Interviewer: The target is a guanylate kinase-like domain-containing protein.

Its sequence is: MKDQESKPKKIIILVGPSGSGKTTLGRDLSDKGYKKLVTTTTRKPRPGEVDGRDYYFRDEADLEPSDFVEQTTYNNHTYGLTKAEIEASLKQFDVVHVSLDRNGAQALKELWPKESVVIFIAISEEVMAERMLKRGESQDLVDQRLDYCRRTGELEPPSLADYVLENQDLKESLTRIQAIIEKEI

The starting minibinder is: SDRIEAEVRRLFQEALRRFEAAVAAGGGEEALQAFYDEAERTLDRFPVPPEFEIETRKFFYSQAYDALAAQ

Co-folded model of the target and the binder:
Amino acid sequence: MKDQESKPKKIIILVGPSGSGKTTLGRDLSDKGYKKLVTTTTRKPRPGEVDGRDYYFRDEADLEPSDFVEQTTYNNHTYGLTKAEIEASLKQFDVVHVSLDRNGAQALKELWPKESVVIFIAISEEVMAERMLKRGESQDLVDQRLDYCRRTGELEPPSLADYVLENQDLKESLTRIQAIIEKEI
Amino acid sequence: SDRIEAEVRRLFQEALRRFEAAVAAGGGEEALQAFYDEAERTLDRFPVPPEFEIETRKFFYSQAYDALAAQ
């Protein structure tokens, strides 16, 4: 009956601080065949960037604010997730994924409440600092990043999160995300 | 790679420190534009994923904006 009345469509939304492993988990989902939602930008492509893979590169004249689920402008260039990308992707794929900040995740969940699954990728201050130092980042930058996290609440799961995942082992975390996907579809 | 991303963050941090010094010396919109230009040149030099690029801008541009607002 469920299969005949509606085909479940899901948007897996990864939220979490930089250094949580969120980007690696997103890449692993893409490697498993889940469609990544692609951000649109008005900047010109850099050498080696591919339209439709890295970004959708578009002219500002072809875009309206209402085209976007969420957007940000940096140095006169727009970056954002379009409604059209979500609509087109859900027509072709059952499960798509995207990484967003909490504000973008909120906006997406408001527009696609049935489809959106928000997974918060948690990391402690101690683990974040340890990973940053292992990558060769300075203590000054670690301190600044932690201060930013404290001021913004970036380490705390937002109330919109449907799941919280403490990412200690990337392989284990990917397995847990796939189990969440199977539960939701 | 982790090393490339760490280098990009380091260069952004250095640019931010120069901007903060300029703001403390009375700089404003011109100093902010110079920071943005330096940050974008850094991103042009290093191939980084879109997710890293977006998050890095968000973090460092937020810090620059806060520094300007504090003056």

Designer: Every structure and effect on binding here is a model's prediction, not a measurement.

Interviewer: What does K58F, in the binder's third helix, do?

Designer: The calculation strongly disfavors it. K58 forms a salt bridge with target D101, whereas the candidate has no reliable binding pose. Phenylalanine cannot pair with a carboxylate, so the positive charge probably matters.

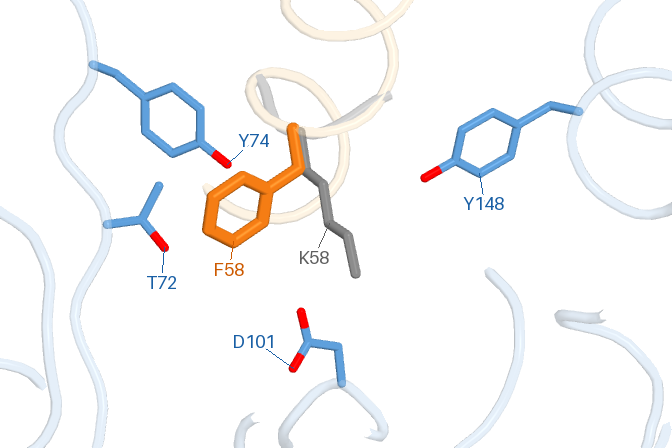
K58F is overlaid on the earlier pose, with the old side chain gray, the new one orange, and target T72, Y74, D101 and Y148 blue. Throughout, dashed lines are the polar contacts of just the one model drawn; only those that persist from model to model count as bonds in the text.

Interviewer: And D2M, in helix 1?

Designer: By the model, it is far less likely to bind. D2 only grazes target R135, yet with methionine the binder cannot be placed confidently. So slight a contact does not explain the result.

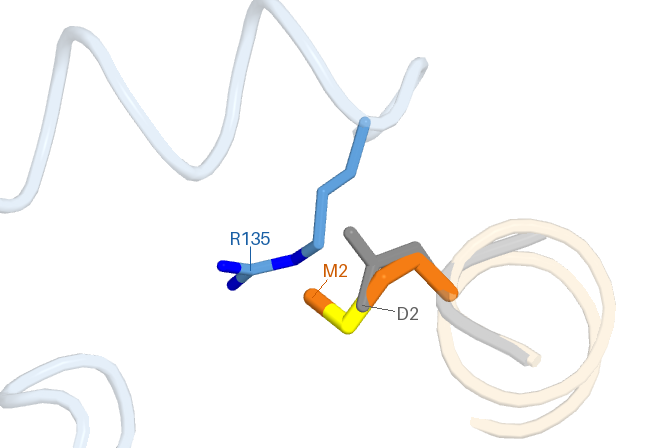
D2M is laid onto the earlier pose beside target R135.

Interviewer: What about E53M, in helix 3?

Designer: It is heavily disfavored by the calculation. Though close to the target's acidic E49, E53 forms salt bridges with target R43 and R46 and a hydrogen bond with target Y55. Uncharged methionine cannot replace that network, which may be why no dependable pose emerges.

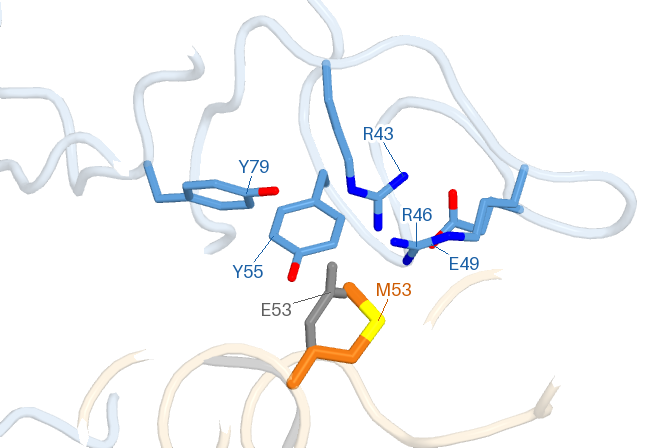
E53M is overlaid on the earlier pose among target R43, R46, E49 and Y55.

Interviewer: How do P50F and F59Y, both in helix 3, fare together?

Designer: The model makes binding much less likely. F50 keeps proline's contacts with target D54 and Y55 and adds target K36. F59 rests against target L141, Q144, R145 and Y148; tyrosine keeps the last two and hydrogen-bonds to the Q144 backbone, but loses L141. Binder A6 and E55 also gain contacts. Neither substitution can be blamed alone.

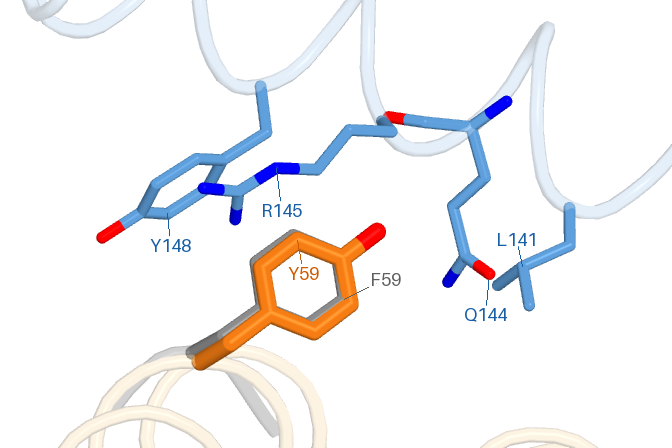
F59Y is shown with target L141, Q144, R145 and Y148.

Interviewer: And F59W by itself?

Designer: The calculation disfavors it sharply. Tryptophan keeps target Q144, R145 and Y148 but loses L141, and the binder shifts. Hydrogen bonds from binder Q33 to target N75 and binder Q63 to target R151 disappear. The site seems to fit phenylalanine better than a larger ring.

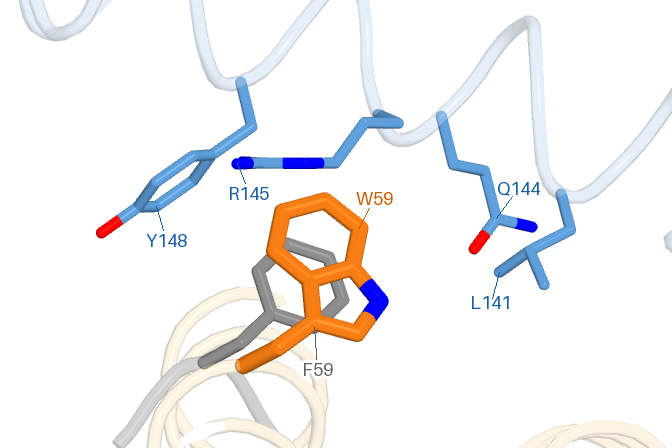
F59W appears among target L141, Q144, R145 and Y148.

Interviewer: What happens with R9E, in helix 1?

Designer: Predicted binding is about equally likely. R9 pairs with target E137 while sitting near the like-charged target R135. Glutamate reverses this, pairing with target R135 and R145 but approaching E137. Both touch target L141. This mixed patch apparently offers either charge a similar compromise, and R9 stays.

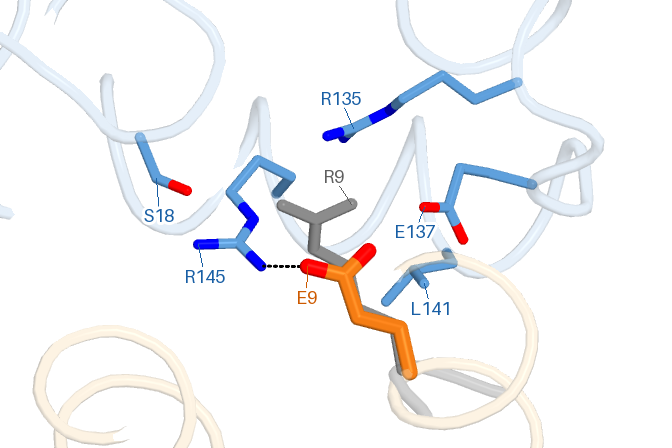
R9E is shown with target R135, E137, L141 and R145.

Interviewer: And E55Y, in helix 3?

Designer: The calculation has no real preference. Binder E55 forms a salt bridge with target K22. The tyrosine instead lies against target S18, R145 and E154, hydrogen-bonding to the latter two. These and new contacts elsewhere may merely offset the lost charge pair, so it is not kept.

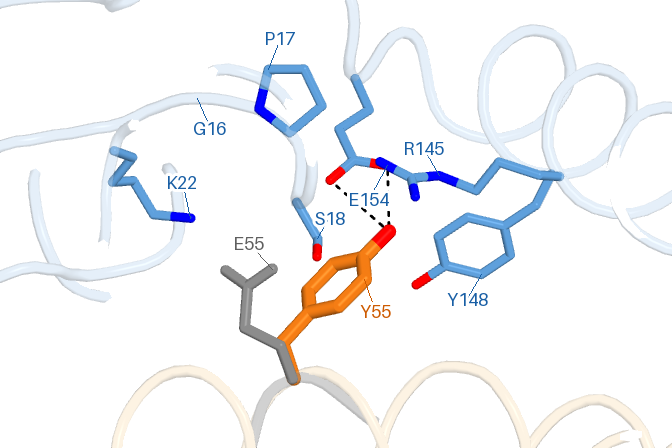
E55Y appears with target S18, K22, R145 and E154.

Interviewer: How does P50W do?

Designer: It is far less likely to bind, by the model. Proline nestles against target D54 and Y55, while tryptophan yields no trustworthy pose. A compact residue may suit this early part of helix 3, consistent with the candidate containing P50F.

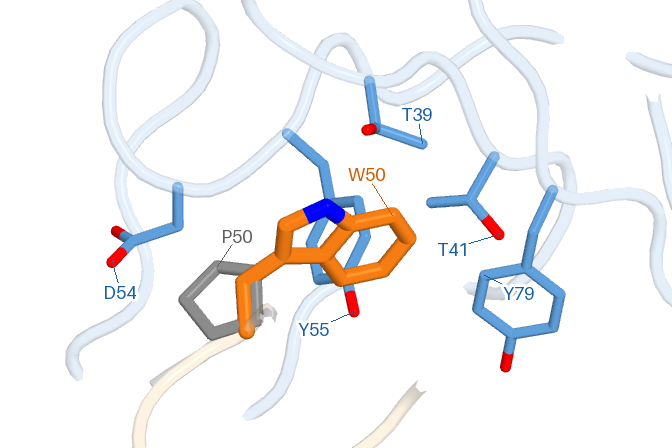
P50W is laid onto the earlier pose near target T39, D54, Y55 and Y79.

Interviewer: What about R3P, in helix 1?

Designer: The calculation goes strongly against it. R3 has no stable target contact, so the interface does not explain why the pose becomes uncertain. Proline lacks a backbone hydrogen-bond donor and might disturb the start of this helix.

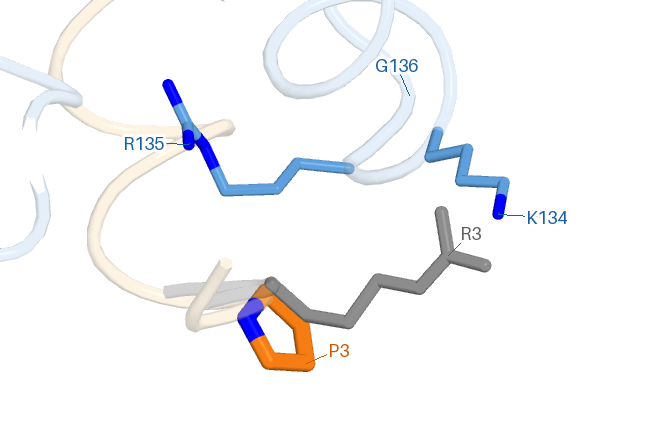
R3P is overlaid on the earlier pose near target K134, R135 and G136.

Interviewer: And Y36G, in helix 2?

Designer: The calculation favors it, and it replaces the starting design as the incumbent. Both residues only brush target N75, but hydrogen bonds appear from binder Q33 to target N76 and binder Q13 to target D140. Removing the ring may let nearby side chains settle against the target.

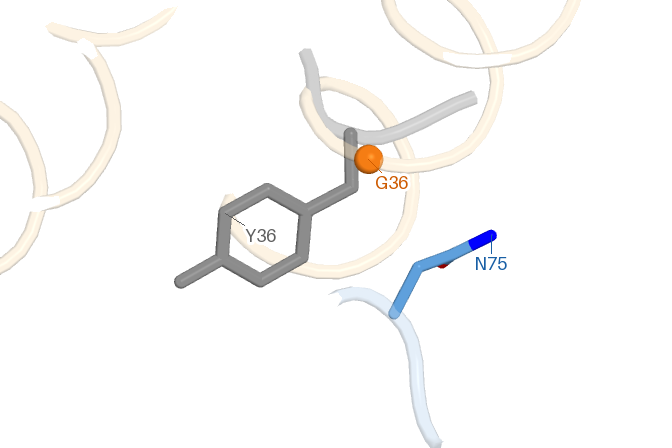
Y36G is shown beside target N75.

Interviewer: What do Q33G in helix 2 and E51D in helix 3 do together?

Designer: They leave predicted binding about as likely, and neither is kept. Glycine gives up Q33's hydrogen bonds to target N75 and N76. The shorter aspartate loses contact with target T23 but preserves the salt bridge to target K36. The lost contacts seem dispensable in this combination.

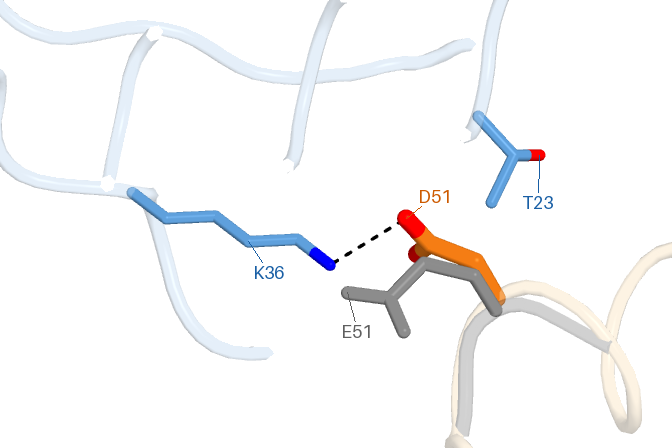
E51D appears with target T23 and K36.

Interviewer: And A39L in helix 2 with I54L in helix 3?

Designer: This candidate is more likely to bind, by the model, and both substitutions carry forward. Position 39 makes no lasting target contact either way. I54 touches target T39, while leucine also reaches target Y55 and Y79. Binder L43 now meets target R46, though Q13 loses its bond to target D140. Leucine may fit the aromatic surface better, but its contribution is not isolated.

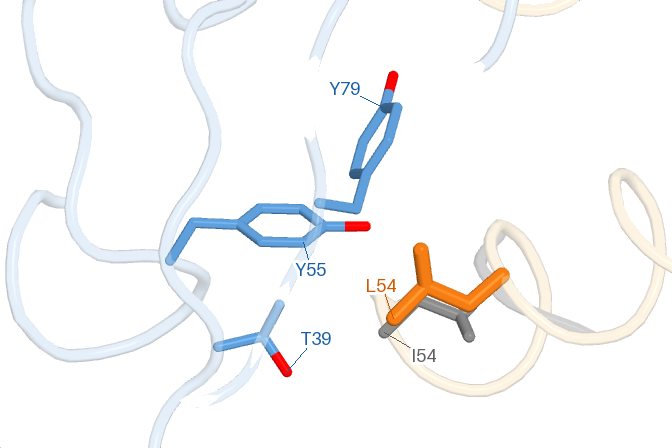
I54L is shown with target T39, Y55 and Y79.

Interviewer: How does L43W, in helix 2, compare?

Designer: It is strongly disfavored by the calculation. L43 lies against target R46, and with tryptophan the model finds no convincing arrangement. The large ring may crowd an arginine that also pairs with the binder's acidic residues.

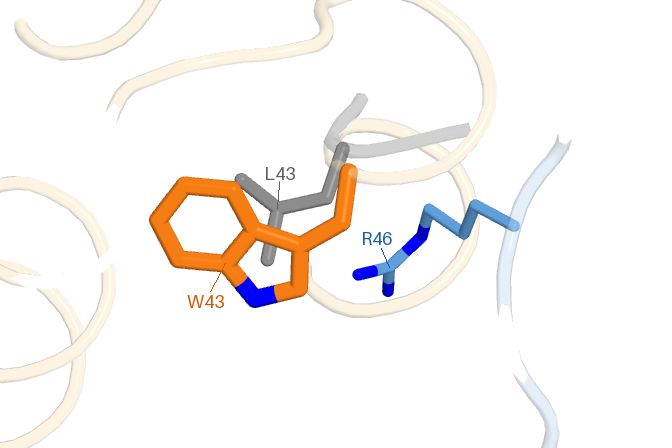
L43W is laid onto the earlier pose beside target R46.

Interviewer: And Q63L, in helix 3?

Designer: The model puts it roughly level with the incumbent, which stays. A hydrogen bond to target R151 gives way to nonpolar contact with target Q144, and binder L54 loses touch with target Y55. The exchange appears about even.

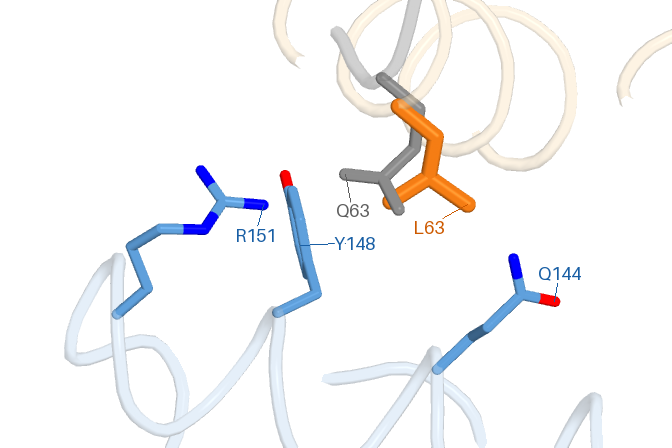
Q63L appears with target Q144, Y148 and R151.

Interviewer: What about Q33Y with Y61T, in helices 2 and 3?

Designer: Binding becomes much less likely in the model. In the incumbent, Q33 hydrogen-bonds to target N75 and N76, while Y61 leans on target Y74 and bonds to the N75 backbone. The candidate has no reliable pose. Threonine may be too short to replace the ring, or tyrosine too bulky at 33; the pair cannot distinguish these.

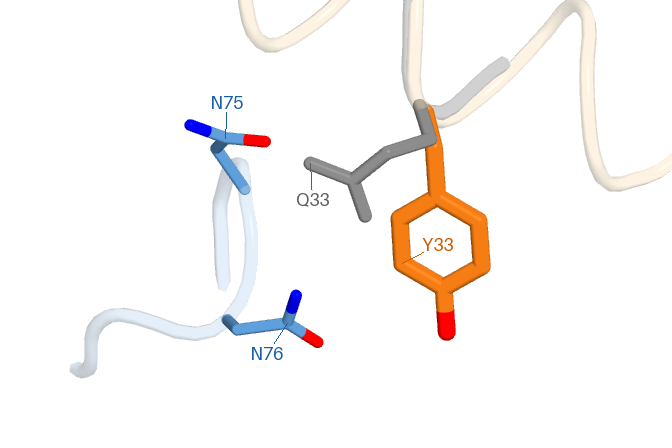
Q33Y is overlaid on the earlier pose with target N75 and N76.

Interviewer: And F59E?

Designer: The calculation disfavors it by a wide margin. The incumbent's F59 sits against target Q144, R145 and Y148, whereas glutamate holds no steady contact. The binder shifts, and its R9, L43 and K58 lose packing. Taken with the tyrosine and tryptophan candidates, this suggests a preference for a nonpolar ring of phenylalanine's size.

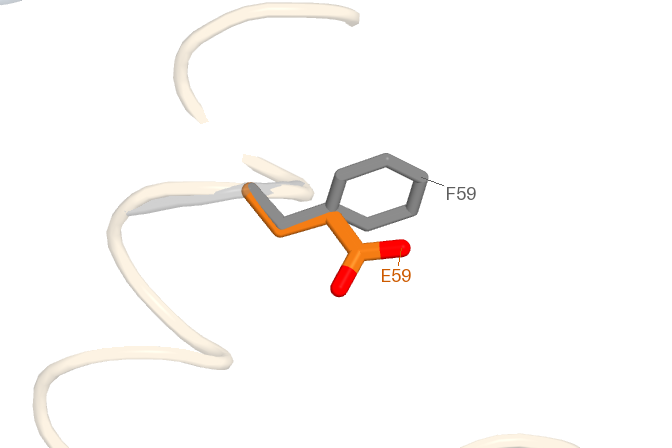
F59E is shown with the old binder laid onto the new pose and no target residue near enough to draw.

Interviewer: What does R57L, in helix 3, do?

Designer: It is favored by the calculation and becomes the incumbent. R57 contacts target Y74 and hydrogen-bonds to target Y79, but sits near the target's positive R43 and R46. Leucine keeps only Y74 and plausibly relieves that repulsion. Binder E40 trades its salt bridge with target R46 for hydrogen bonds to target N75 and H77. Binder D37 also bonds to N75, while L54 loses target Y55.

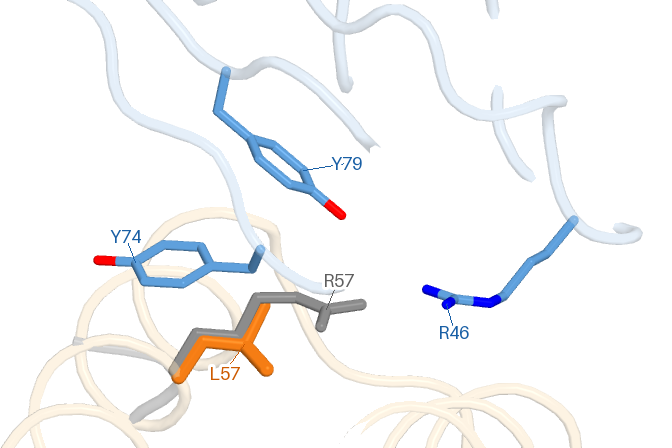
R57L appears with target R46, Y74 and Y79.

Interviewer: Which design is best overall?

Designer: The one carrying Y36G, A39L, I54L and R57L. By the model, it has a confident interface and is far more likely to bind than the start.

Its sequence is: SDRIEAEVRRLFQEALRRFEAAVAAGGGEEALQAFGDELERTLDRFPVPPEFELETLKFFYSQAYDALAAQ

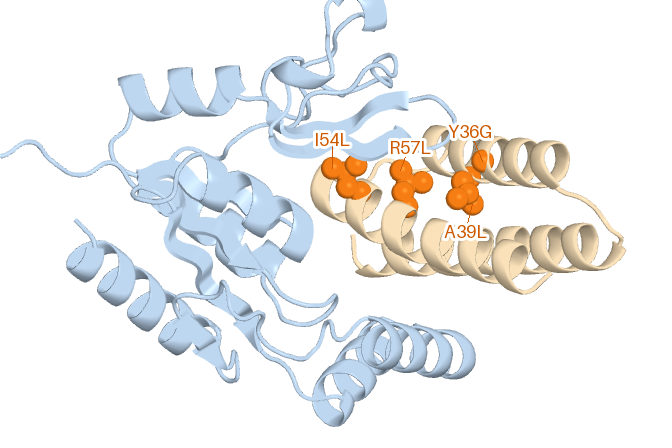
The whole final complex shows the target in pale blue and the binder in pale orange, with side chains that differ from the start as orange spheres.

Interviewer: What does this target want from a binder?

Designer: The predictions favor an interface carried mainly by helix 3. They favor an acid at binder position 53 facing target R43 and R46, and a base at 58 facing target D101. For packing, they prefer compact proline at 50, leucine at 57 against target Y74, and phenylalanine at 59 against target Q144, R145 and Y148. Leucine at 54 and tyrosine at 61 also meet target tyrosines, though their support comes from paired substitutions.

On helix 2, they favor glycine at 36 with polar neighbors toward target N75, and leucine at 43. Binder positions 9, 55 and 63 tolerate the alternatives tried. The predictions argue against tryptophan at 43, 50 or 59, an acid at 59, positive charge at 57, and hydrophobic replacements at 53 or 58. They also disfavor methionine at 2 and proline at 3, so little contact with the target does not make a position free to change.